# Nanobody replacements against a Rhynchospora dirigent protein

The target is a dirigent protein from Rhynchospora, possibly a single domain of it.

Target sequence: MSTFTTTVVENKLELVLYLHHIYNGDNATQKIVVQPNGVNSFGSIVAQDWPCYNNLDVSGAKLIARAQGTHTMTSKSGALSWYNSFSLLFQDGSRFPGSTLEVKGINVTEGEWSIVGGTGEFTNAQGTIYKSTVKTMANVDIVKITIHATYKPTKAGN

Starting nanobody, numbered sequentially like the target: QVQLVESGGGLVQPGGSLRLSCAASGILKNVYSTGWYRQAPGKQRELVARSIFMVPPGYADSVKGRFTISRDNDKSTVYLQMNSLKPEDTAVYYCNIKQQPKGKVTYEDSWGQGTQVTVSS

In silico complex, binder last:
Amino acid sequence: MSTFTTTVVENKLELVLYLHHIYNGDNATQKIVVQPNGVNSFGSIVAQDWPCYNNLDVSGAKLIARAQGTHTMTSKSGALSWYNSFSLLFQDGSRFPGSTLEVKGINVTEGEWSIVGGTGEFTNAQGTIYKSTVKTMANVDIVKITIHATYKPTKAGN
Amino acid sequence: QVQLVESGGGLVQPGGSLRLSCAASGILKNVYSTGWYRQAPGKQRELVARSIFMVPPGYADSVKGRFTISRDNDKSTVYLQMNSLKPEDTAVYYCNIKQQPKGKVTYEDSWGQGTQVTVSS
């Protein structure tokens, strides 16, 4: 019986960002696009563009990524399960402009989203995003997201 | 669970405004949703407005554009701003807060005892 040993070289991304979640108003970072029956009902769809900064204090902070996608109310039982699917699109202020992490999960107040893929420099990415709300104001939540991803190298030093 | 007390109801003329408050007995942690319901005499309780974590606030069609839900965590208080009030808005208004264990899709509901809103000339 022969045994094969394979060495896999993987890059790691360890990154903390602060996601801005503005619920309504002219500066809202999300919008209801489908609301079939009543308030936040089964089948409701929300589009989002959540900016993510490198510092909690936006004064002087850089925009690193945008969480762009949708979340959908997918529970008929009243459990209020909002299924979130988005690309975390890295911006010019980052080391990875134009690359994405592909993210899925049910929204919970504190816990994880799953990284299920990526594009550009993050092809074959996997991992988790742990989220926790760190500041709440009248119409805004600021959510600390802690990204732990692995991905395969594409080209050395790019 | 937390104890909730509504206030700010009363008698108002059509076209008027009221601001309802819902004060919680302690620091609100792991709040998944906040909501306002109403129940008119002889009718079932209906959802009026709800804010869900990471979701834009939702409103019943009958109040959309006139009512605004908001929250002040420093005061552990949820608000309903009601503008352009109509006689059909007359009801007892109840606040609801759903709190959630970390990482779980489960909730504990807390309800207030209600505050009367009467819109009449």

Every structure and outcome here was computed, and none comes from a binding measurement.

## Trial 1: methionine 54 to glycine

The nanobody's Met54, in CDR2, packed against target His21, Trp50, Asn107 and Trp113, with backbone hydrogen bonds to His21 and His71. With glycine, predicted binding was weaker than for the starting design, the first reference. No reliable pose emerged, probably because removing the side chain emptied a largely aromatic pocket.

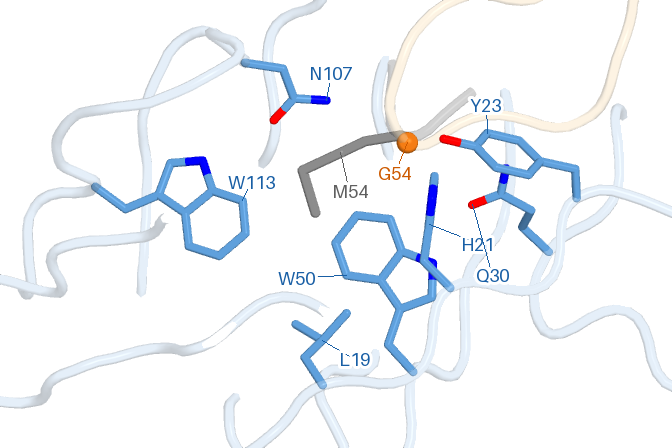
Methionine 54 to glycine, overlaid on the earlier pose near target His21, Trp50 and Trp113, with the old side chain gray, the replacement orange and target residues blue. Here and below, any dashes link polar atoms that lie close in one sampled model; the text goes by what most predictions agree on, which may be fewer bonds.

## Trial 2: tyrosine 32 to leucine, methionine 54 to alanine, proline 56 to aspartate

Tyr32 in CDR1 touched target Leu80 and Thr109 and hydrogen-bonded to the Leu80 backbone. Met54 occupied its pocket, and Pro56 lay against target Gln30, Ile32 and Val46. Together, the replacements were predicted to destabilize the complex. The pose was uncertain, though shortening residue 54 again was a plausible contributor.

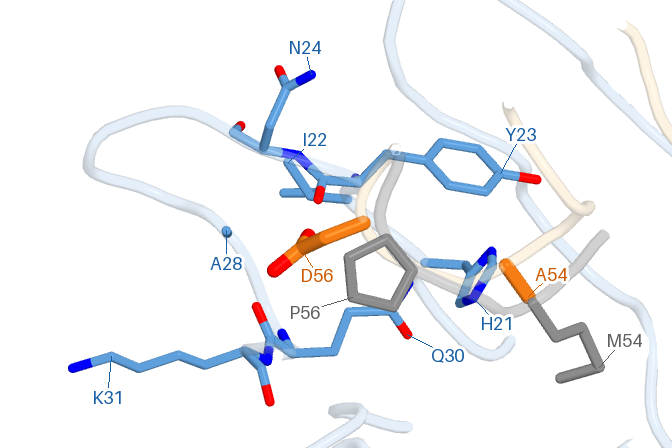
Methionine 54 to alanine and proline 56 to aspartate, overlaid on the earlier pose near target His21, Tyr23 and Gln30.

## Trial 3: arginine 50 to methionine

Arg50 in CDR2 hydrogen-bonded to the backbone of target Val39 and rested on Leu80. Methionine made predicted binding much stronger, and this variant became the reference.

Met50 gave up the hydrogen bond but kept the Leu80 contact. Nearby, binder Phe53 gained packing and a backbone hydrogen bond with target Asn107, and Met54 reached target Leu19. A neutral, flexible chain probably suited this greasy patch better than a charge that is costly to bury.

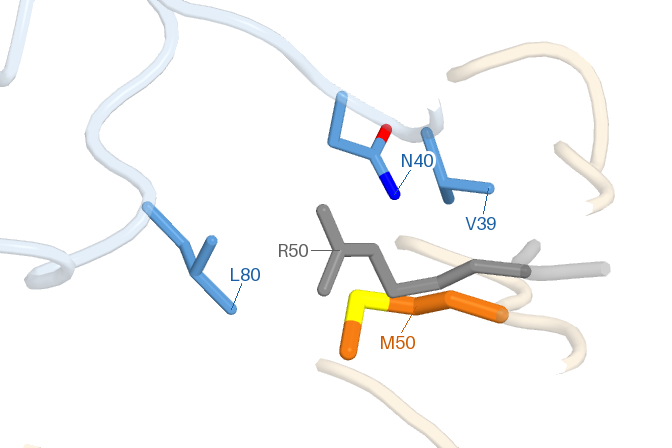
Arginine 50 to methionine, with target Val39, Asn40 and Leu80.

## Trial 4: methionine 54 to tryptophan

Met54 now touched target Leu19, His21, Trp50 and Trp113. Tryptophan was predicted to destabilize the complex severely. It packed on target His21, His71 and Asn107 but missed Leu19 and both tryptophans, suggesting that the rigid ring could not enter as deeply as methionine.

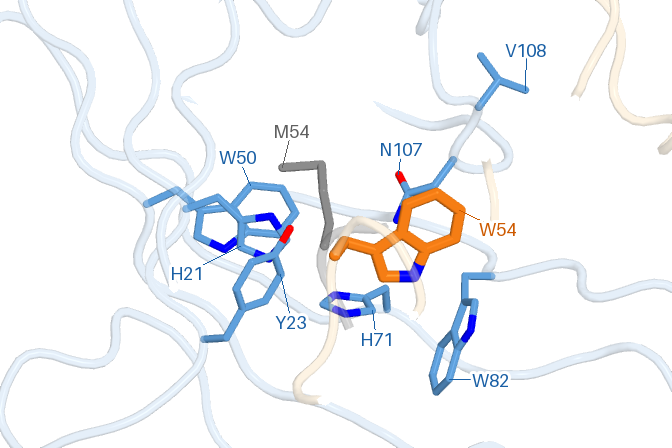
Methionine 54 to tryptophan, with target His21, Trp50, His71 and Asn107.

## Trial 5: asparagine 30 to arginine, valine 55 to arginine, lysine 104 to leucine

Asn30 grazed target Thr109 and Glu110, Val55 packed on target Trp82, and Lys104 in CDR3 brushed target Val108. Predicted binding fell far below the reference. The model could not place the nanobody reliably, but a long, charged residue at the hydrophobic Val55 site may have contributed.

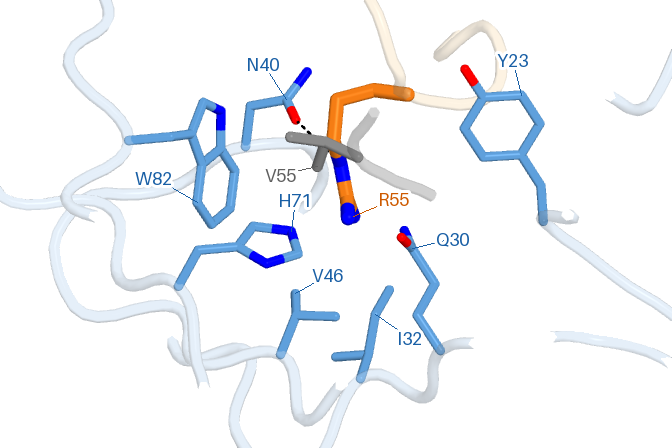
Valine 55 to arginine, with target Ile32, Val46 and Trp82.

## Trial 6: tyrosine 32 to phenylalanine, tyrosine 107 to glycine

Tyr32 hydrogen-bonded to the target's Leu80 backbone and touched Thr109. The binder's Tyr107, in CDR3, packed on target Ala79 and bonded to its backbone. The pair was predicted to stabilize the complex and became the reference.

Phe32 packed on target Leu80 and Trp82, while Gly107 hardly met the target. Binder Val105 gained Leu80, and Met50 shifted from Leu80 to Val39. Removing a bulky ring may have let the loops settle around Leu80, although neither replacement was tested alone.

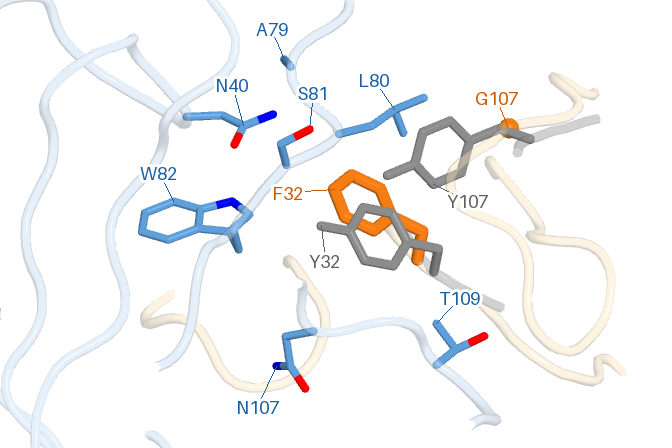
Tyrosine 32 to phenylalanine and tyrosine 107 to glycine, with target Ala79, Leu80 and Trp82.

## Trial 7: asparagine 30 to aspartate

Asn30 sat at the edge of the interface, by target Thr109 and Glu110. Aspartate gave weaker predicted binding. Its carboxylate lay close to that of Glu110, so repulsion was the likely cause.

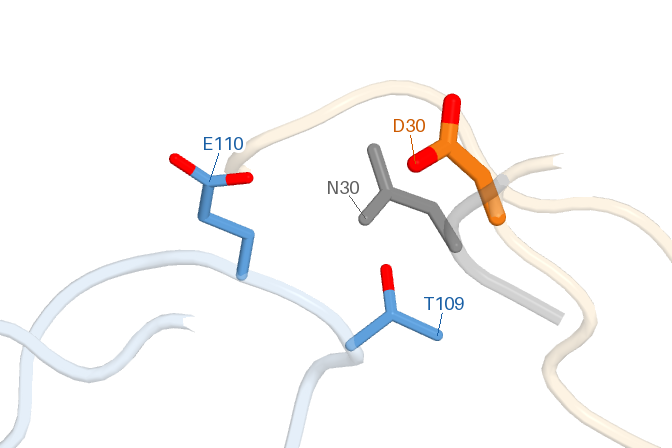
Asparagine 30 to aspartate, with target Thr109 and Glu110.

## Trial 8: phenylalanine 32 to tryptophan, glycine 103 to asparagine, glycine 107 to proline

Phe32 packed on target Leu80 and Trp82, Gly103 made a backbone-to-backbone hydrogen bond with target Glu110, and Gly107 skimmed Leu80. This combination was predicted to be strongly destabilizing.

Trp32 traded its packing for target Thr109, Pro107 touched target Ala79, and Asn103 had no lasting contact. Binder Gln100 also lost a hydrogen bond to Thr109, and Lys102 its packing on Glu110. Replacing two flexible glycines may have distorted CDR3.

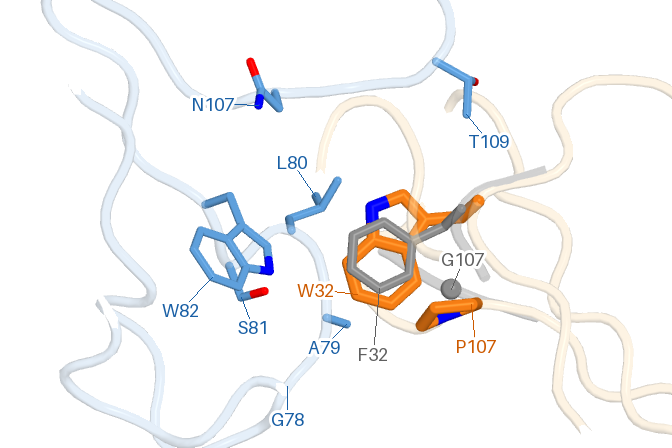
Phenylalanine 32 to tryptophan and glycine 107 to proline, with target Ala79, Leu80 and Thr109.

## Trial 9: phenylalanine 32 to methionine, glycine 58 to leucine, valine 105 to serine

Phe32 lay on target Leu80 and Trp82, Gly58 grazed target Val39, and Val105 touched target Leu80 and Ile106. Predicted binding was much weaker. No dependable pose was available to explain this, though two of Leu80's hydrophobic partners had changed at once.

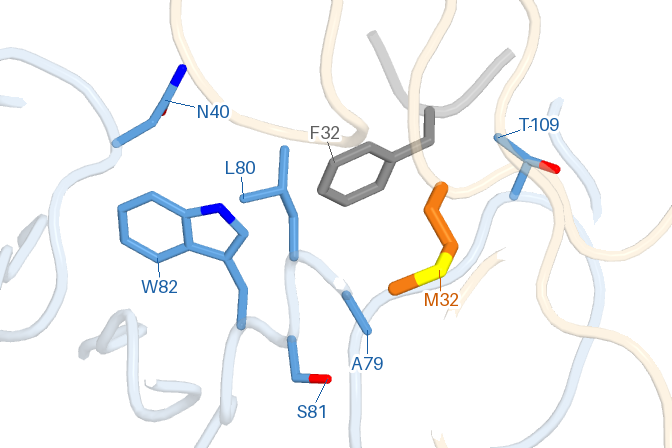
Phenylalanine 32 to methionine, with target Leu80 and Trp82.

## Trial 10: phenylalanine 32 to tyrosine, valine 55 to methionine

Phe32 and Val55 both touched target Trp82, and Phe32 also met Leu80. The two replacements were predicted to destabilize the complex considerably.

Tyr32 hydrogen-bonded to the target's Ala79 backbone and packed on Ala79, Leu80 and Thr109. Met55 added target Ile32 and Val46. However, binder Met50 lost target Val39 and Asn40, and Met54 lost Leu19, so the longer residue 55 may have displaced its CDR2 neighbors.

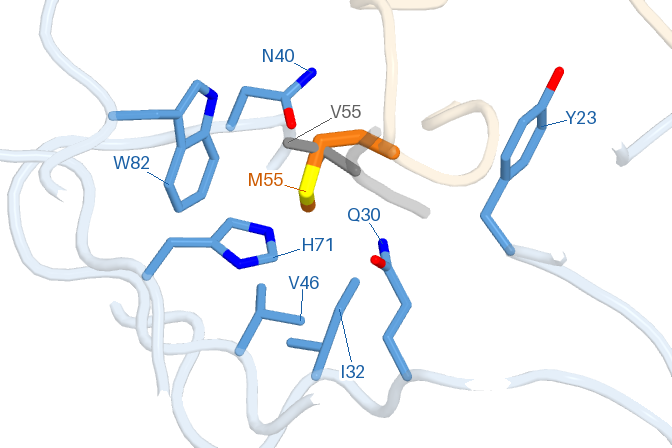
Valine 55 to methionine, with target Ile32, Val46 and Trp82.

## Trial 11: valine 55 to histidine, proline 57 to glutamine, glycine 107 to tryptophan

Val55 rested on target Trp82 and Pro57 on target Asn24, while Gly107 just reached target Leu80. Much weaker predicted binding followed. All three replacements added bulk, but with the pose unresolved, crowding remained a guess.

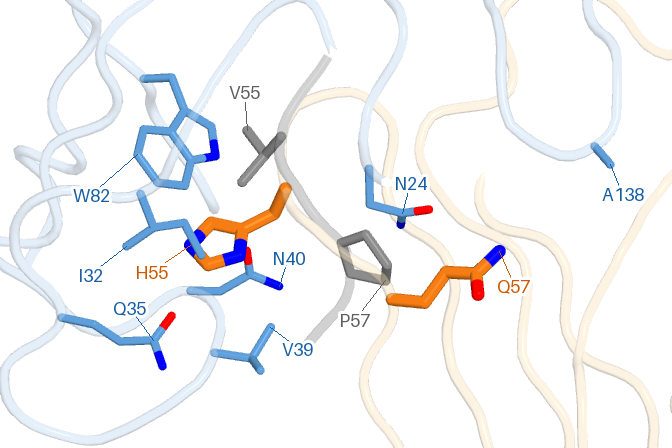
Valine 55 to histidine and proline 57 to glutamine, with target Asn24, Ile32 and Trp82.

## Trial 12: glycine 58 to proline

Gly58 in CDR2 had only a glancing contact with target Val39. Proline was predicted to destabilize the complex greatly, and no trustworthy pose was found. Its ring restricts the backbone and may have ruled out a conformation that glycine allowed.

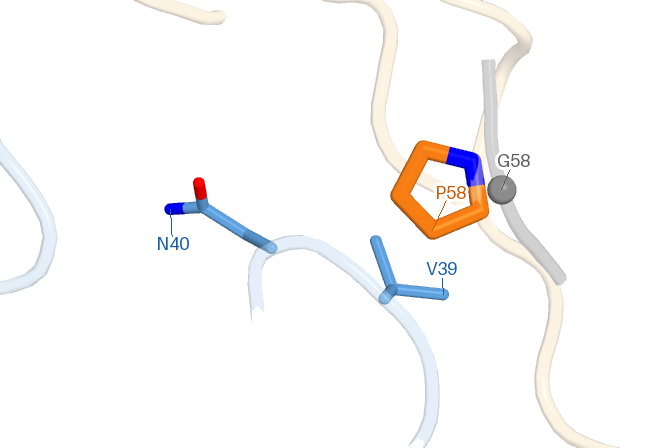
Glycine 58 to proline, overlaid on the earlier pose beside target Val39 and Asn40.

## Trial 13: lysine 98 to tyrosine

Lys98 in CDR3 packed against target Leu80. Predicted binding weakened with tyrosine. Tyr98 made no persistent target contact, and binder Val105 also left Leu80. Lysine's flexible hydrocarbon stem apparently fitted where a ring did not.

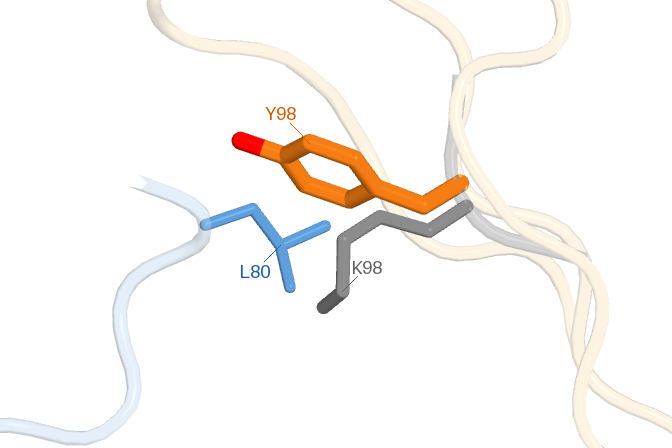
Lysine 98 to tyrosine, with target Leu80.

## Trial 14: isoleucine 52 to leucine, valine 55 to serine, tyrosine 59 to asparagine

Ile52 touched target Asn40, Val55 touched target Trp82, and Tyr59 brushed target Val39. The set was predicted to be heavily destabilizing.

Leu52 added Trp82, Ser55 hydrogen-bonded to target Gln30 and His71, and Asn59 remained marginal. Meanwhile, binder Phe32 lost Trp82, and framework Arg71 lost its bonds to target Met137 and Asp141. The new polar contacts may not have repaid those losses.

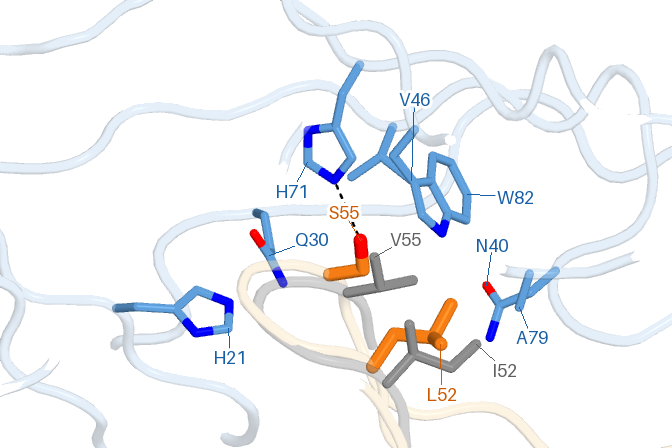
Valine 55 to serine and isoleucine 52 to leucine, with target Gln30, Asn40, His71 and Trp82.

## Trial 15: phenylalanine 32 to tyrosine, tyrosine 59 to aspartate, glycine 103 to serine

Phe32 packed on target Leu80 and Trp82, Tyr59 grazed target Val39, and Gly103 bonded to the target's Glu110 backbone. Predicted binding was stronger, making this the reference.

Tyr32 packed on Leu80 and target Thr109. Asp59 made a backbone-to-backbone hydrogen bond with Val39, and binder Asp61 engaged target Asn37 and Gly38. Ser103 kept the Glu110 bond and added one to target Glu112. These extra hydrogen bonds at the rim plausibly helped, though individual contributions were not separated.

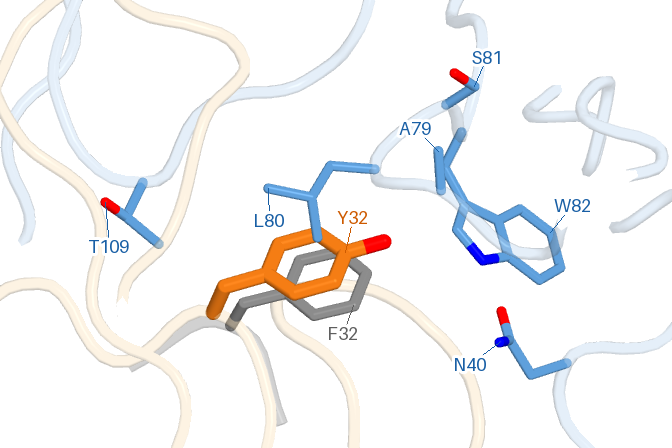
Phenylalanine 32 to tyrosine, with target Leu80, Trp82 and Thr109.

## Trial 16: phenylalanine 53 to methionine

Phe53 in CDR2 lay against target Val108 and Thr109. Methionine left predicted binding far weaker, with no convincing pose. The flat ring probably supplied a packing surface that a flexible chain could not match.

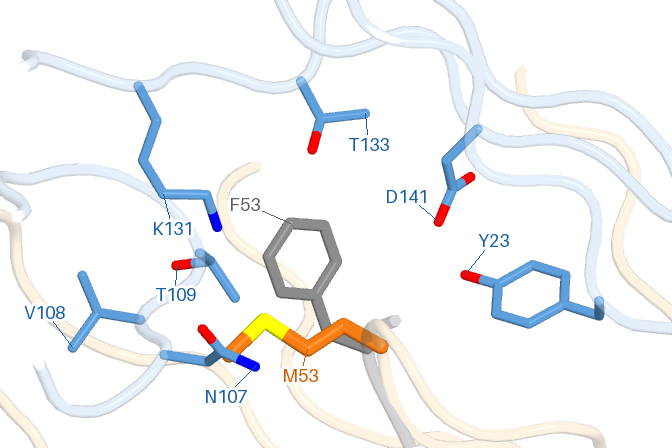
Phenylalanine 53 to methionine, with target Val108 and Thr109.

## Trial 17: methionine 50 to arginine, aspartate 59 to tyrosine, serine 103 to glycine

Met50 packed on target Val39 and Asn40, Asp59 bonded to the Val39 backbone, and Ser103 bonded to target Glu110 and Glu112. Restoring the three starting residues was predicted to destabilize the complex substantially.

Arg50 hydrogen-bonded to Val39 and Asn40, but the bond from residue 59 and the one to Glu112 vanished, as did binder Asp61's contacts. The result fitted trial 3, where methionine alone was favored over arginine.

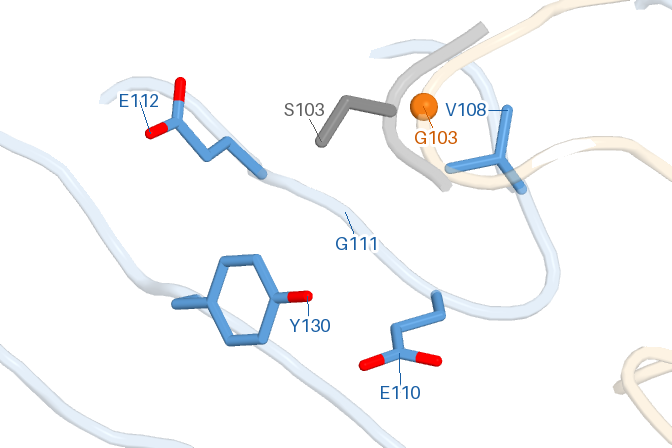
Serine 103 to glycine, with target Glu110 and Glu112.

## Trial 18: phenylalanine 53 to methionine, valine 55 to alanine, proline 56 to aspartate

Phe53 touched target Val108 and Thr109, Val55 touched target Trp82, and Pro56 touched target Gln30, Ile32 and Val46. Predicted binding dropped sharply, and the pose was again uncertain. Met53 alone had already caused a large drop, so the other two replacements could not be judged.

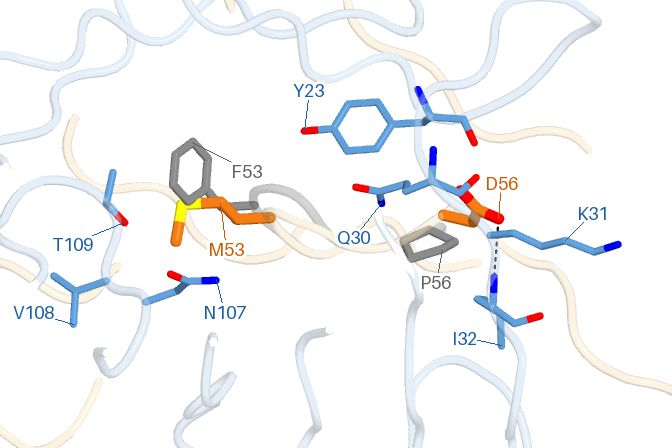
Phenylalanine 53 to methionine and proline 56 to aspartate, with target Gln30, Ile32, Val108 and Thr109.

## The final design and what the target wants

The best design came from trial 15, with a confidently modelled interface and much stronger predicted binding than the start. It carried arginine 50 to methionine, tyrosine 59 to aspartate, glycine 103 to serine and tyrosine 107 to glycine, with position 32 back at tyrosine.

Final sequence: QVQLVESGGGLVQPGGSLRLSCAASGILKNVYSTGWYRQAPGKQRELVAMSIFMVPPGDADSVKGRFTISRDNDKSTVYLQMNSLKPEDTAVYYCNIKQQPKSKVTGEDSWGQGTQVTVSS

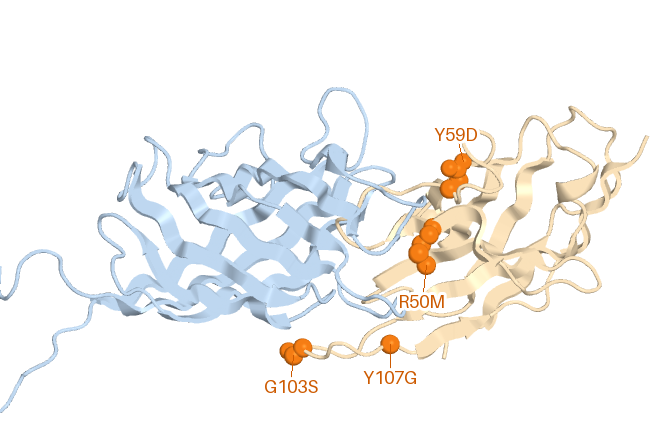
The final complex, with the target pale blue, the nanobody pale orange and side chains that differ from the start as orange spheres.

The predictions favored a largely hydrophobic CDR2. Single replacements supported neutral Met50 by target Val39 and Asn40, aromatic Phe53 on target Val108 and Thr109, and slender Met54 among target Leu19, His21, Trp50 and Trp113. Compact Val55 on target Trp82 and Pro56 by target Ile32 and Val46 also seemed worth keeping, although they were only changed in combinations.

Around target Leu80, the predictions favored tyrosine or phenylalanine at binder position 32, together with Lys98 and Val105. At the rim, the preferred design used hydrogen bonds from Asp59 and Asp61 to the target's Gly38–Val39 backbone, Gln100 and Ser103 to its Thr109–Glu112 stretch, and Arg71 to its Met137, plus a salt bridge from Arg71 to target Asp141.

The predictions argued against arginine at binder position 50, losing the ring at 53, a much smaller or bulkier residue at 54, proline at 58, tyrosine at 98, and a negative charge at 30 beside target Glu110.